# Edits to a minibinder against methionyl-tRNA formyltransferase

The target was methionyl-tRNA formyltransferase from Phasmatodea.

Target sequence: MLNVHASLLPRWRGAAPIIHAIMHGDTQTGVTIMKIRPHKFDVGEVLMQSCCHISPDDTLPELSNRLAFLGSELLGQCVKELPQSLDLAKPQPQTGITYAPKVTASTAVVRWRDLNSTQIYNLYRALSGLFPLYTTYQGLPIKLYNGTLPLPIIDSITRDKRPNPGFVDFHRPSGVLRVMCADGCWVAFQSIGVPRKKPISAADFYNGYLSKTKESERVFE

Starting binder sequence: DDEERLIRSLKVKDDDGQYLEINVPLSRVRINDENYYIVRINVQLISEDSGVVISFKTYVFIYPAKGDEKKDLKKIDKEVDELIDALIKYLS

Co-folded model of the target and the binder:
């Protein structure tokens, strides 16, 4: 019995290998064909692997589609070469073992004090299409969509005094909502979900929510 | 080689707005003058809201065709159902 797994085993054993590869900031992943052992998933002997590059802007749907195609081709080759392809089977290495448990909505909750801008962007792109990022503004649940990592730009806010993590600013030249991260860099979002409304633009969020409070209180929590 | 036919097709709801889609095609093939059944179990974990494929797994079973098709298929059905049950537990 053969199995296709969407990681380079033993890295990312479990239910969500694609998400964890992106979320961790991996630059390489792939597919693994293995012999399955009853009741022991993702620990079987490896027959074949095929590598795949992860681009810095890859999202879950983009990588998932590429790995599905790669896995289908590799599995087809493996089956076509049976039974001789079974002779390739080798035990998995005991080094490099990591686990990719199922993610939940709680995974998408941003802890602005604990994560740097790269980690938040990786979280965003790893959960793209499954969950938005979740945060809170003055007790209101907020969803963050269409994320990007803005270019490093020194301006009056960052030049004079770095805001605390979670500080929210509407950047007029680019038209995005940017949020200060723990590393002193920004992550940006183009669309914001507020309760009982369709997602709104960064400008509409500023006009409806940020402009109505003093600057020191414009903080995602 | 016989036509591929789908012997199972099911969706299993999971927590957090996700579901498993499971499709099991079966075909009969000839390898070195012997007949075999090839059974694939295609599993996808899918977001309900967006249709994004979150994760996928494919299993391939190869069974000798021993000449009693009804008996062979009954054995295949049992092993397929046992693996589907195990996969649902592992992936959910």
């Amino acid at each position: 019995m053969l199995n296709v797994h969407a990681s380079l085993l033993p890295r990312w054993r479990g239910a969500a290998p694609i998400i964890h590869a992106i979320m961790h900031g991996d630059t390489q992943t792939g597919v693994t064909i293995m012999k399955i052992r009853p009741h022991k998933f993702d620990v079987g002997e490896v027959l074949m692997q095929s590598c795949c590059h992860i681009s810095p802007d890859d999202t879950l749907p983009e990588l998932s589609n590429r790995l599905a195609f790669l896995g289908s081709e590799l599995l087809g080759q493996c089956v076509k070469e049976l039974p001789q392809s079974l002779d390739l089977a080798k035990p998995q290495p005991q080094t490099g073992i990591t686990y990719a448990p199922k993610v939940t909505a709680s995974t998408a909750v941003v802890r602005w004090r604990d994560l740097n801008s790269t980690q938040i962007y990786n979280l965003y792109r790893a959960l793209s299409g499954l969950f938005p990022l979740y945060t809170t503004y003055q007790g209101l649940p907020i969803k963050l969509y269409n994320g990007t990592l803005p270019l490093p730009i020194i301006d009056s806010i960052t030049r004079d005094k770095r805001p605390n993590p979670g500080f929210v600013d509407f950047h007029r030249p680019s038209g995005v909502l940017r949020v200060m991260c723990a590393d002193g860099c920004w992550v940006a979002f183009q669309s914001i979900g507020v309760p009982r409304k369709k997602p709104i633009s960064a400008a509409d969020f500023y006009n409806g929510y940020l402009s109505k409070t003093k600057e020191s209180e414009r903080v995602f929590e | 080689d016989d036509e591929e036919r789908l012997i199972r097709s099911l969706k299993v709801k999971d927590d957090d707005g996700q579901y498993l889609e499971i499709n099991v095609p079966l075909s009969r093939v000839r390898i070195n003058d012997e007949n075999y059944y090839i059974v694939r179990i295609n599993v996808q974990l899918i977001s309900e809201d967006s249709g994004v494929v979150i994760s996928f797994k494919t299993y391939v079973f190869i069974y000798p065709a021993k000449g009693d098709e009804k008996k062979d298929l009954k054995k295949i059905d049992k092993e397929v159902d046992e693996l589907i049950d195990a996969l649902i537990k592992y992936l959910s």

All structures and changes in binding described here were computed predictions, not measurements.

1. Two edits were made to the binder's helix: L to V at position 83 and L to D at position 91. L83 had grazed target M1 and F41, and L91 had rested on target A15. The predicted outcome for binding was essentially no change, so the starting sequence remained the working design. V83 lay against M1, while D91 only brushed target K102, suggesting that the A15 contact was dispensable.

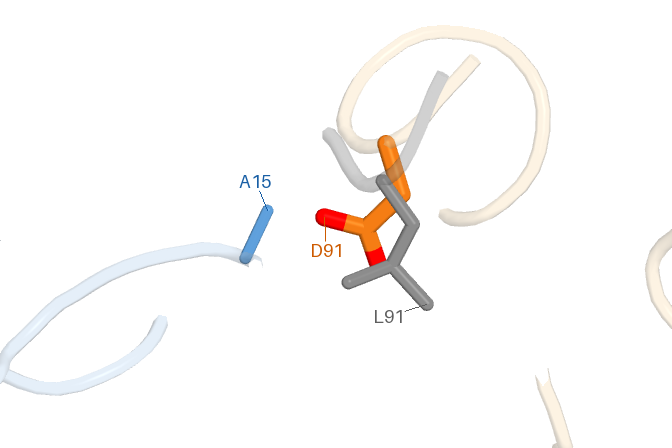
L to D at position 91 beside target A15, with the old side chain gray, the new one orange and the target blue. In every panel, a dashed line is a polar contact in that particular model; some don't hold up in repeat predictions, and the text doesn't count them.

2. V to F at position 52 was paired with I to R at position 54. V52 had touched target L60, P61 and G129, and I54 target I19 and L130. Predicted binding was down against the working design, and the variant was dropped. F52 met only G129 and L130, and R54 only L130. This largely nonpolar patch may have accommodated the bulky ring or the charge poorly.

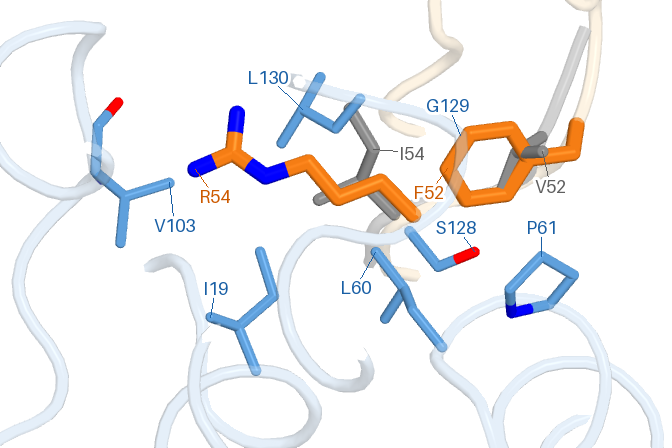
V to F at position 52 and I to R at position 54, with target I19, L60, P61, G129 and L130.

3. The edits were S to Q at position 55 and I to L at position 62, both in the binder's fourth strand. S55 had hydrogen-bonded to the backbone of target A15, and I62 had contacted target L82. Modelled binding strength seemed level with the working design, which was retained. Both replacements preserved these contacts, which probably explained the tolerance.

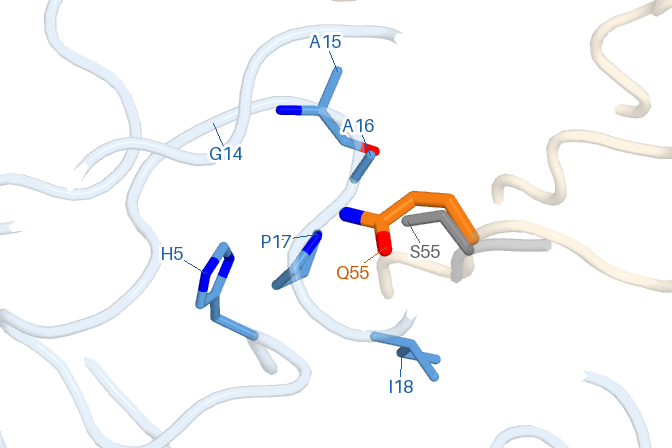
S to Q at position 55, with target G14, A15 and P17.

4. This variant changed S to V at position 47 and L to T at position 91. Third-strand S47 had hydrogen-bonded to the backbone of target G129 and touched L130, while L91 had met target A15. With both edits in place, the binder was predicted to bind about as before, and neither was kept. V47 retained only the L130 contact and T91 had no lasting partner, so the hydrogen bond appeared nonessential.

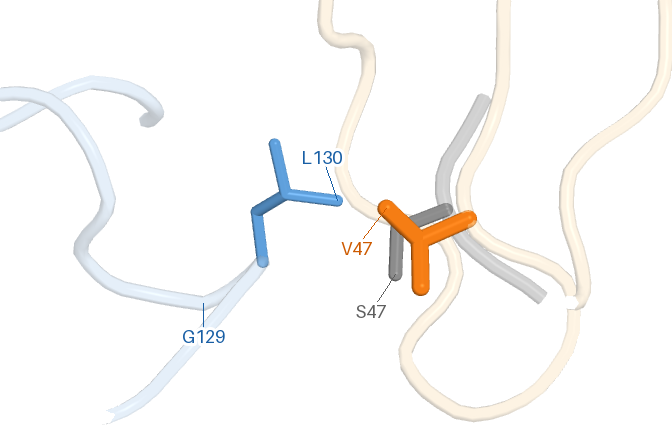
S to V at position 47, with target G129 and L130.

5. S to Q at position 47 and S to D at position 55 replaced serines that had bonded to the target backbone at G129 and A15, respectively. Against the working design, the pair was predicted to leave binding about unchanged, and it was set aside. Q47 touched target L130 and D55 target P17. Both hydrogen bonds disappeared, as did the salt bridge from binder K57 to target D42, apparently at little net cost.

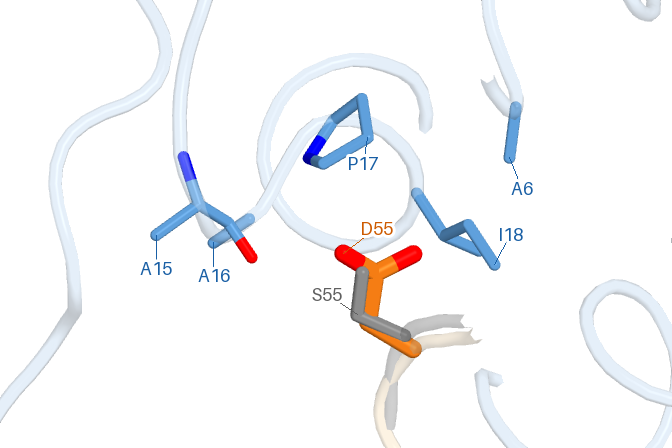
S to D at position 55, with target A15, P17 and I18.

6. The binder received D to P at position 14 and K to L at position 57. First-strand D14 had formed a salt bridge with target K102, while fourth-strand K57 had bridged to target D42 and hydrogen-bonded to H5. The computed outcome was no appreciable change in binding, and the working design stood. P14 made no stable contact, and L57 merely skimmed target N3, V4 and H5. The lost polar interactions may have barely repaid the cost of displacing water.

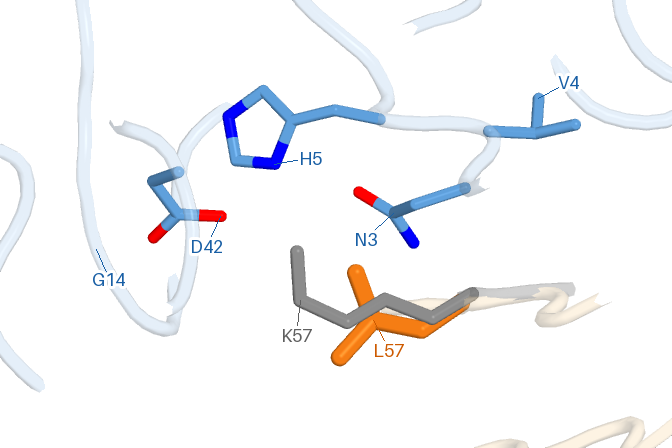
K to L at position 57, with target N3, V4, H5 and D42.

7. F to Y at position 56 accompanied Y to D at position 90. Fourth-strand F56 had nestled among target A6, I18, L67 and A68. Helix residue Y90 had touched target G14, F41 and D42, hydrogen-bonding to the last. Predicted binding fell, and the working design was kept. Y56 retained its neighbours and bonded to the backbone of L67, whereas D90 traded the tyrosine's contacts for a hydrogen bond to target H39. An acid near D42, lost packing on F41 or a hydroxyl in a nonpolar pocket could each have been responsible.

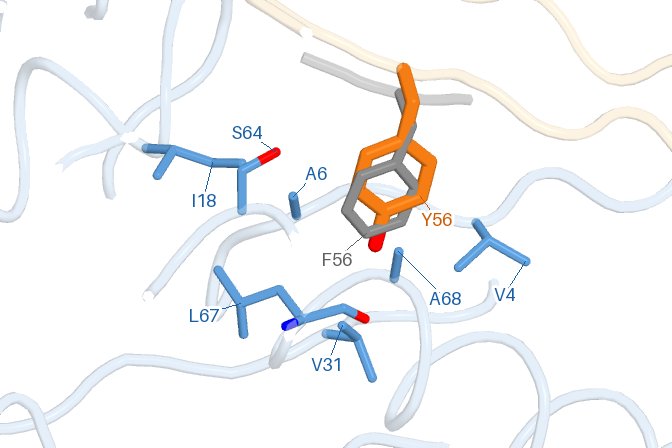
F to Y at position 56, with target A6, I18, L67 and A68.

8. This variant carried S to K at position 55 and I to F at position 62, whose old residues had contacted target A15 and L82, respectively. Its modelled binding strength seemed lower than that of the working design, and it was discarded. The binder could not be placed reliably on the target, so no contacts were available to explain the decline.

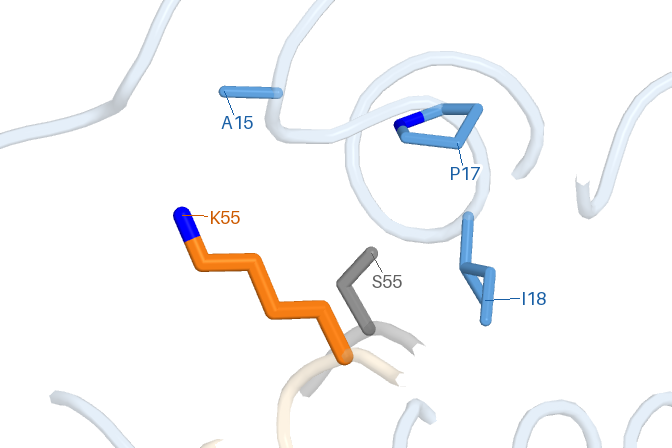
S to K at position 55, with target A15, P17 and I18.

9. D to A at position 14 was combined with L to Q at position 45. D14 had paired with target K102, while third-strand L45 had lacked a consistent target contact. Once edited, the binder was predicted to bind more tightly, and this variant became the working design. A14 lost the salt bridge, Q45 lightly touched target A15, and binder I54 gained contact with target L60. These small shifts did not clearly explain the gain.

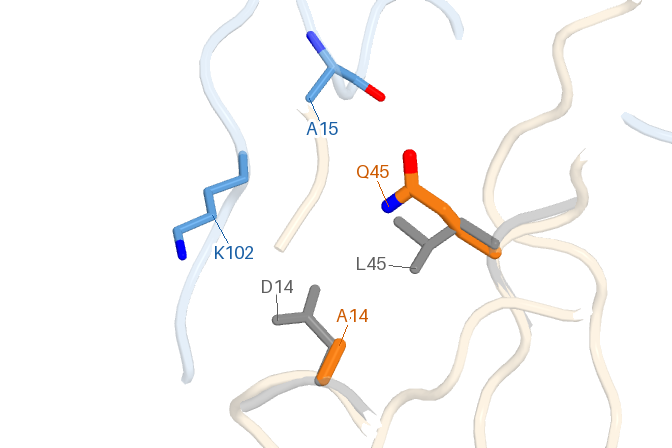
D to A at position 14 and L to Q at position 45, with target A15 and K102.

10. The edits were T to I at position 58 and L to V at position 87. The backbone of fourth-strand T58 had hydrogen-bonded to target N3 and V4, and the residue had lain against V4 and L75. Helix residue L87 had touched target F41. The pair was predicted to leave the working design's binding much the same and was not carried forward. I58 lost L75 and V87 lost F41, but the backbone bonds at position 58 survived and perhaps mattered more.

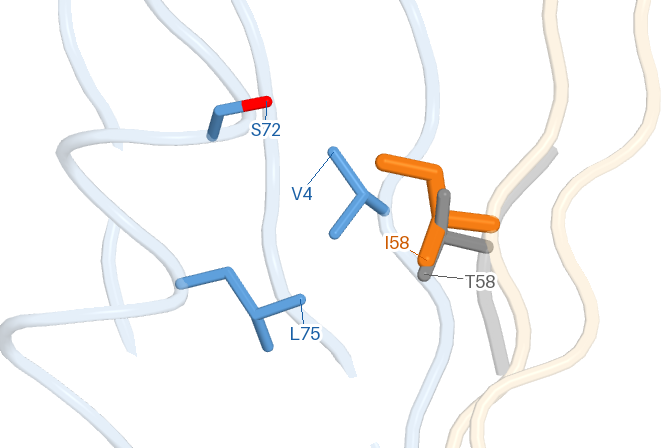
T to I at position 58, with target V4, S72 and L75.

11. The fourth strand was edited from Y to R at position 59 and from I to V at position 62. Y59 had contacted target N3, I36 and F41, and I62 target L82. The predicted result was no real change in binding, so the working design stayed. R59 lay along target M1, I36 and F41 and bonded to the backbone of K40, while V62 scarcely reached L82. Arginine's long, polar-tipped side chain plausibly stood in for tyrosine.

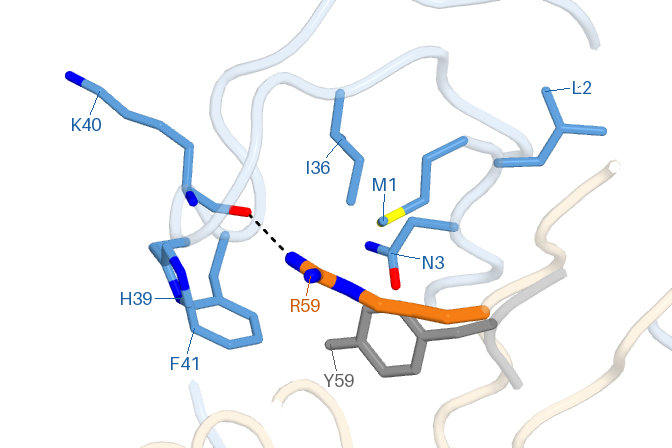
Y to R at position 59, with target M1, I36, K40 and F41.

12. I to L at position 54 came with L to F at position 83. I54 had touched target I19, L60 and L130, and L83 target F41. Computed binding was down relative to the working design, and both edits were dropped. L54 lost I19, F83 added target M1, and binder Y90 lost target G14. As in variant 2, position 54 may have preferred isoleucine's shape, although the larger F83 could also have disturbed the helix.

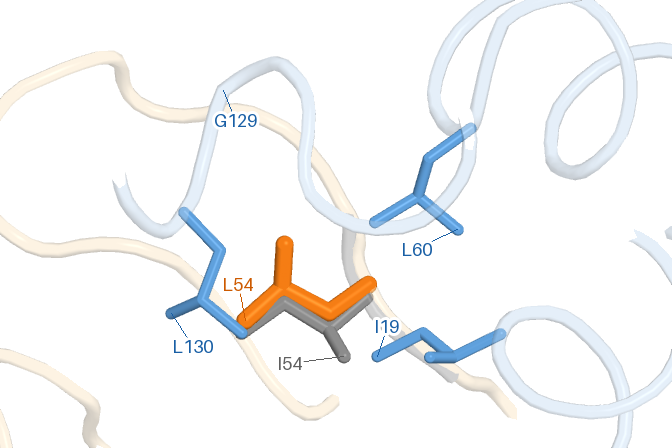
I to L at position 54, with target I19, L60 and L130.

13. This variant changed V to L at position 53 and S to D at position 55. Loop residue V53 had bonded through its backbone to target S64, and S55 to the backbone of target A15. Predicted binding strength was higher, and the variant became the working design. L53 kept its bond and also leaned on S64, while D55 met target P17. Since D55 had appeared without benefit in variant 5, leucine's longer reach was a plausible cause, though it was never tested alone.

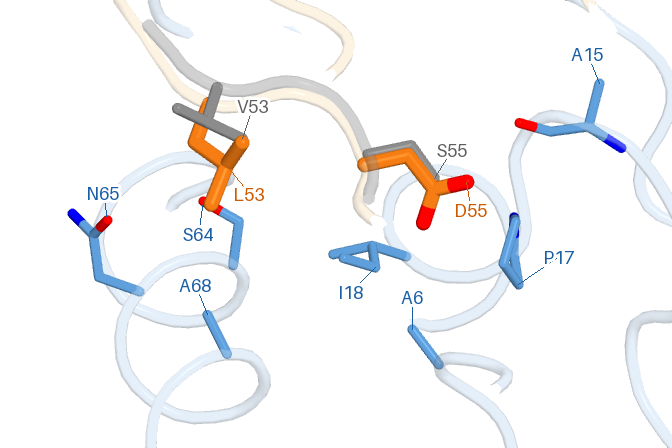
V to L at position 53 and S to D at position 55, with target A15, P17 and S64.

14. Q to H at position 18 was paired with Y to F at position 59. Second-strand Q18 had touched target L130, and Y59 target M1, N3, I36 and F41. With these edits, the binder was expected to bind more loosely than the working design, and neither was kept. H18 lost L130, F59 kept the tyrosine's neighbours, and binder D16 lost target F131. Q18 had left L130 harmlessly in variants 4 and 5, so the missing hydroxyl or the F131 contact may have mattered, but the cause remained unresolved.

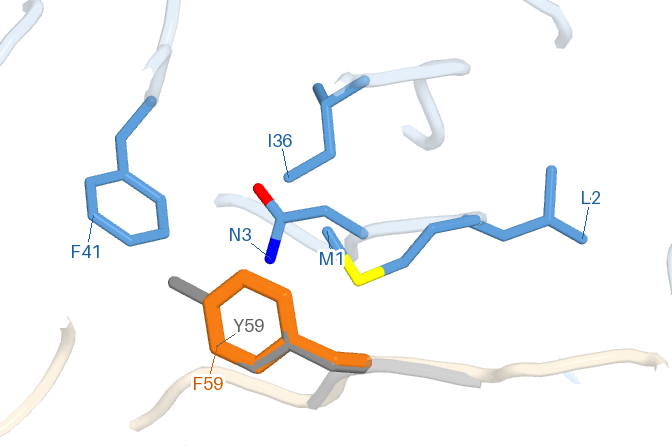
Y to F at position 59, with target M1, N3, I36 and F41.

15. The edits were I to F at position 62 and Y to K at position 90. I62 had touched target L82, while Y90 had rested on target F41 and hydrogen-bonded to D42. Against the working design, the pair was predicted to make a better binder, and it was adopted. F62 reached target L2 as well as L82, and binder I31 and N32 met target P83. K90 kept F41 and formed a salt bridge with D42. Broader nonpolar packing, complementary charge or both probably contributed.

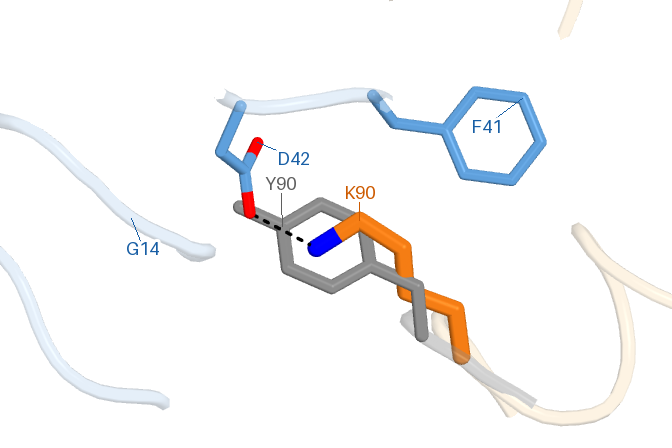
Y to K at position 90, with target G14, F41 and D42.

Variant 15 was the best design overall, with a confidently modelled interface and predicted binding far better than at the start. It carried A14, Q45, L53, D55, F62 and K90 from variants 9, 13 and 15.

Final binder sequence: DDEERLIRSLKVKADDGQYLEINVPLSRVRINDENYYIVRINVQQISEDSGVLIDFKTYVFFYPAKGDEKKDLKKIDKEVDELIDALIKKLS

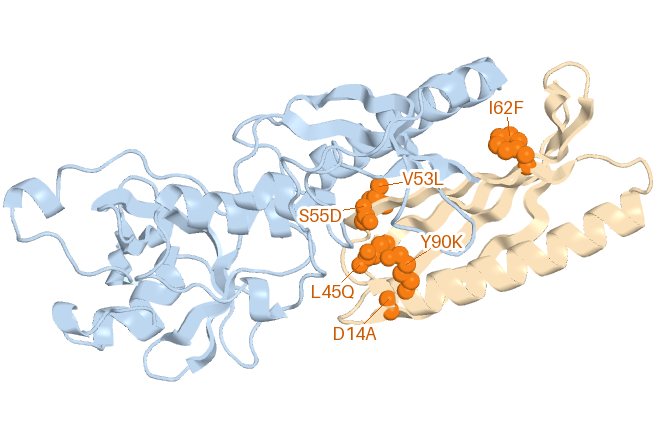
The final complex, with the target pale blue, the binder pale orange and side chains that differ from the start as orange spheres.

The predictions favored a binder strand whose backbone at positions 58 and 60 paired with target V4 and L2. Along it, they favored phenylalanine at 56 in the nonpolar pocket, a large polar-tipped residue at 59 against target I36 and F41, and a hydrophobic residue at 62 against target L82, with phenylalanine also reaching L2. Aliphatic side chains suited binder positions 52 to 54, and a long, positive one at 90 suited target F41 and D42. Polar contacts from binder positions 14, 47, 55 and 57 appeared expendable.

The predictions disfavored variants with added bulk at binder position 52 or 83, a replacement for I54, tyrosine at 56 with an acid at 90, or histidine at 18 with phenylalanine at 59. Lysine at 55 was also suspect, since its partner F62 later featured in an improvement. Because every variant combined two edits, these preferences for single positions remained inferences.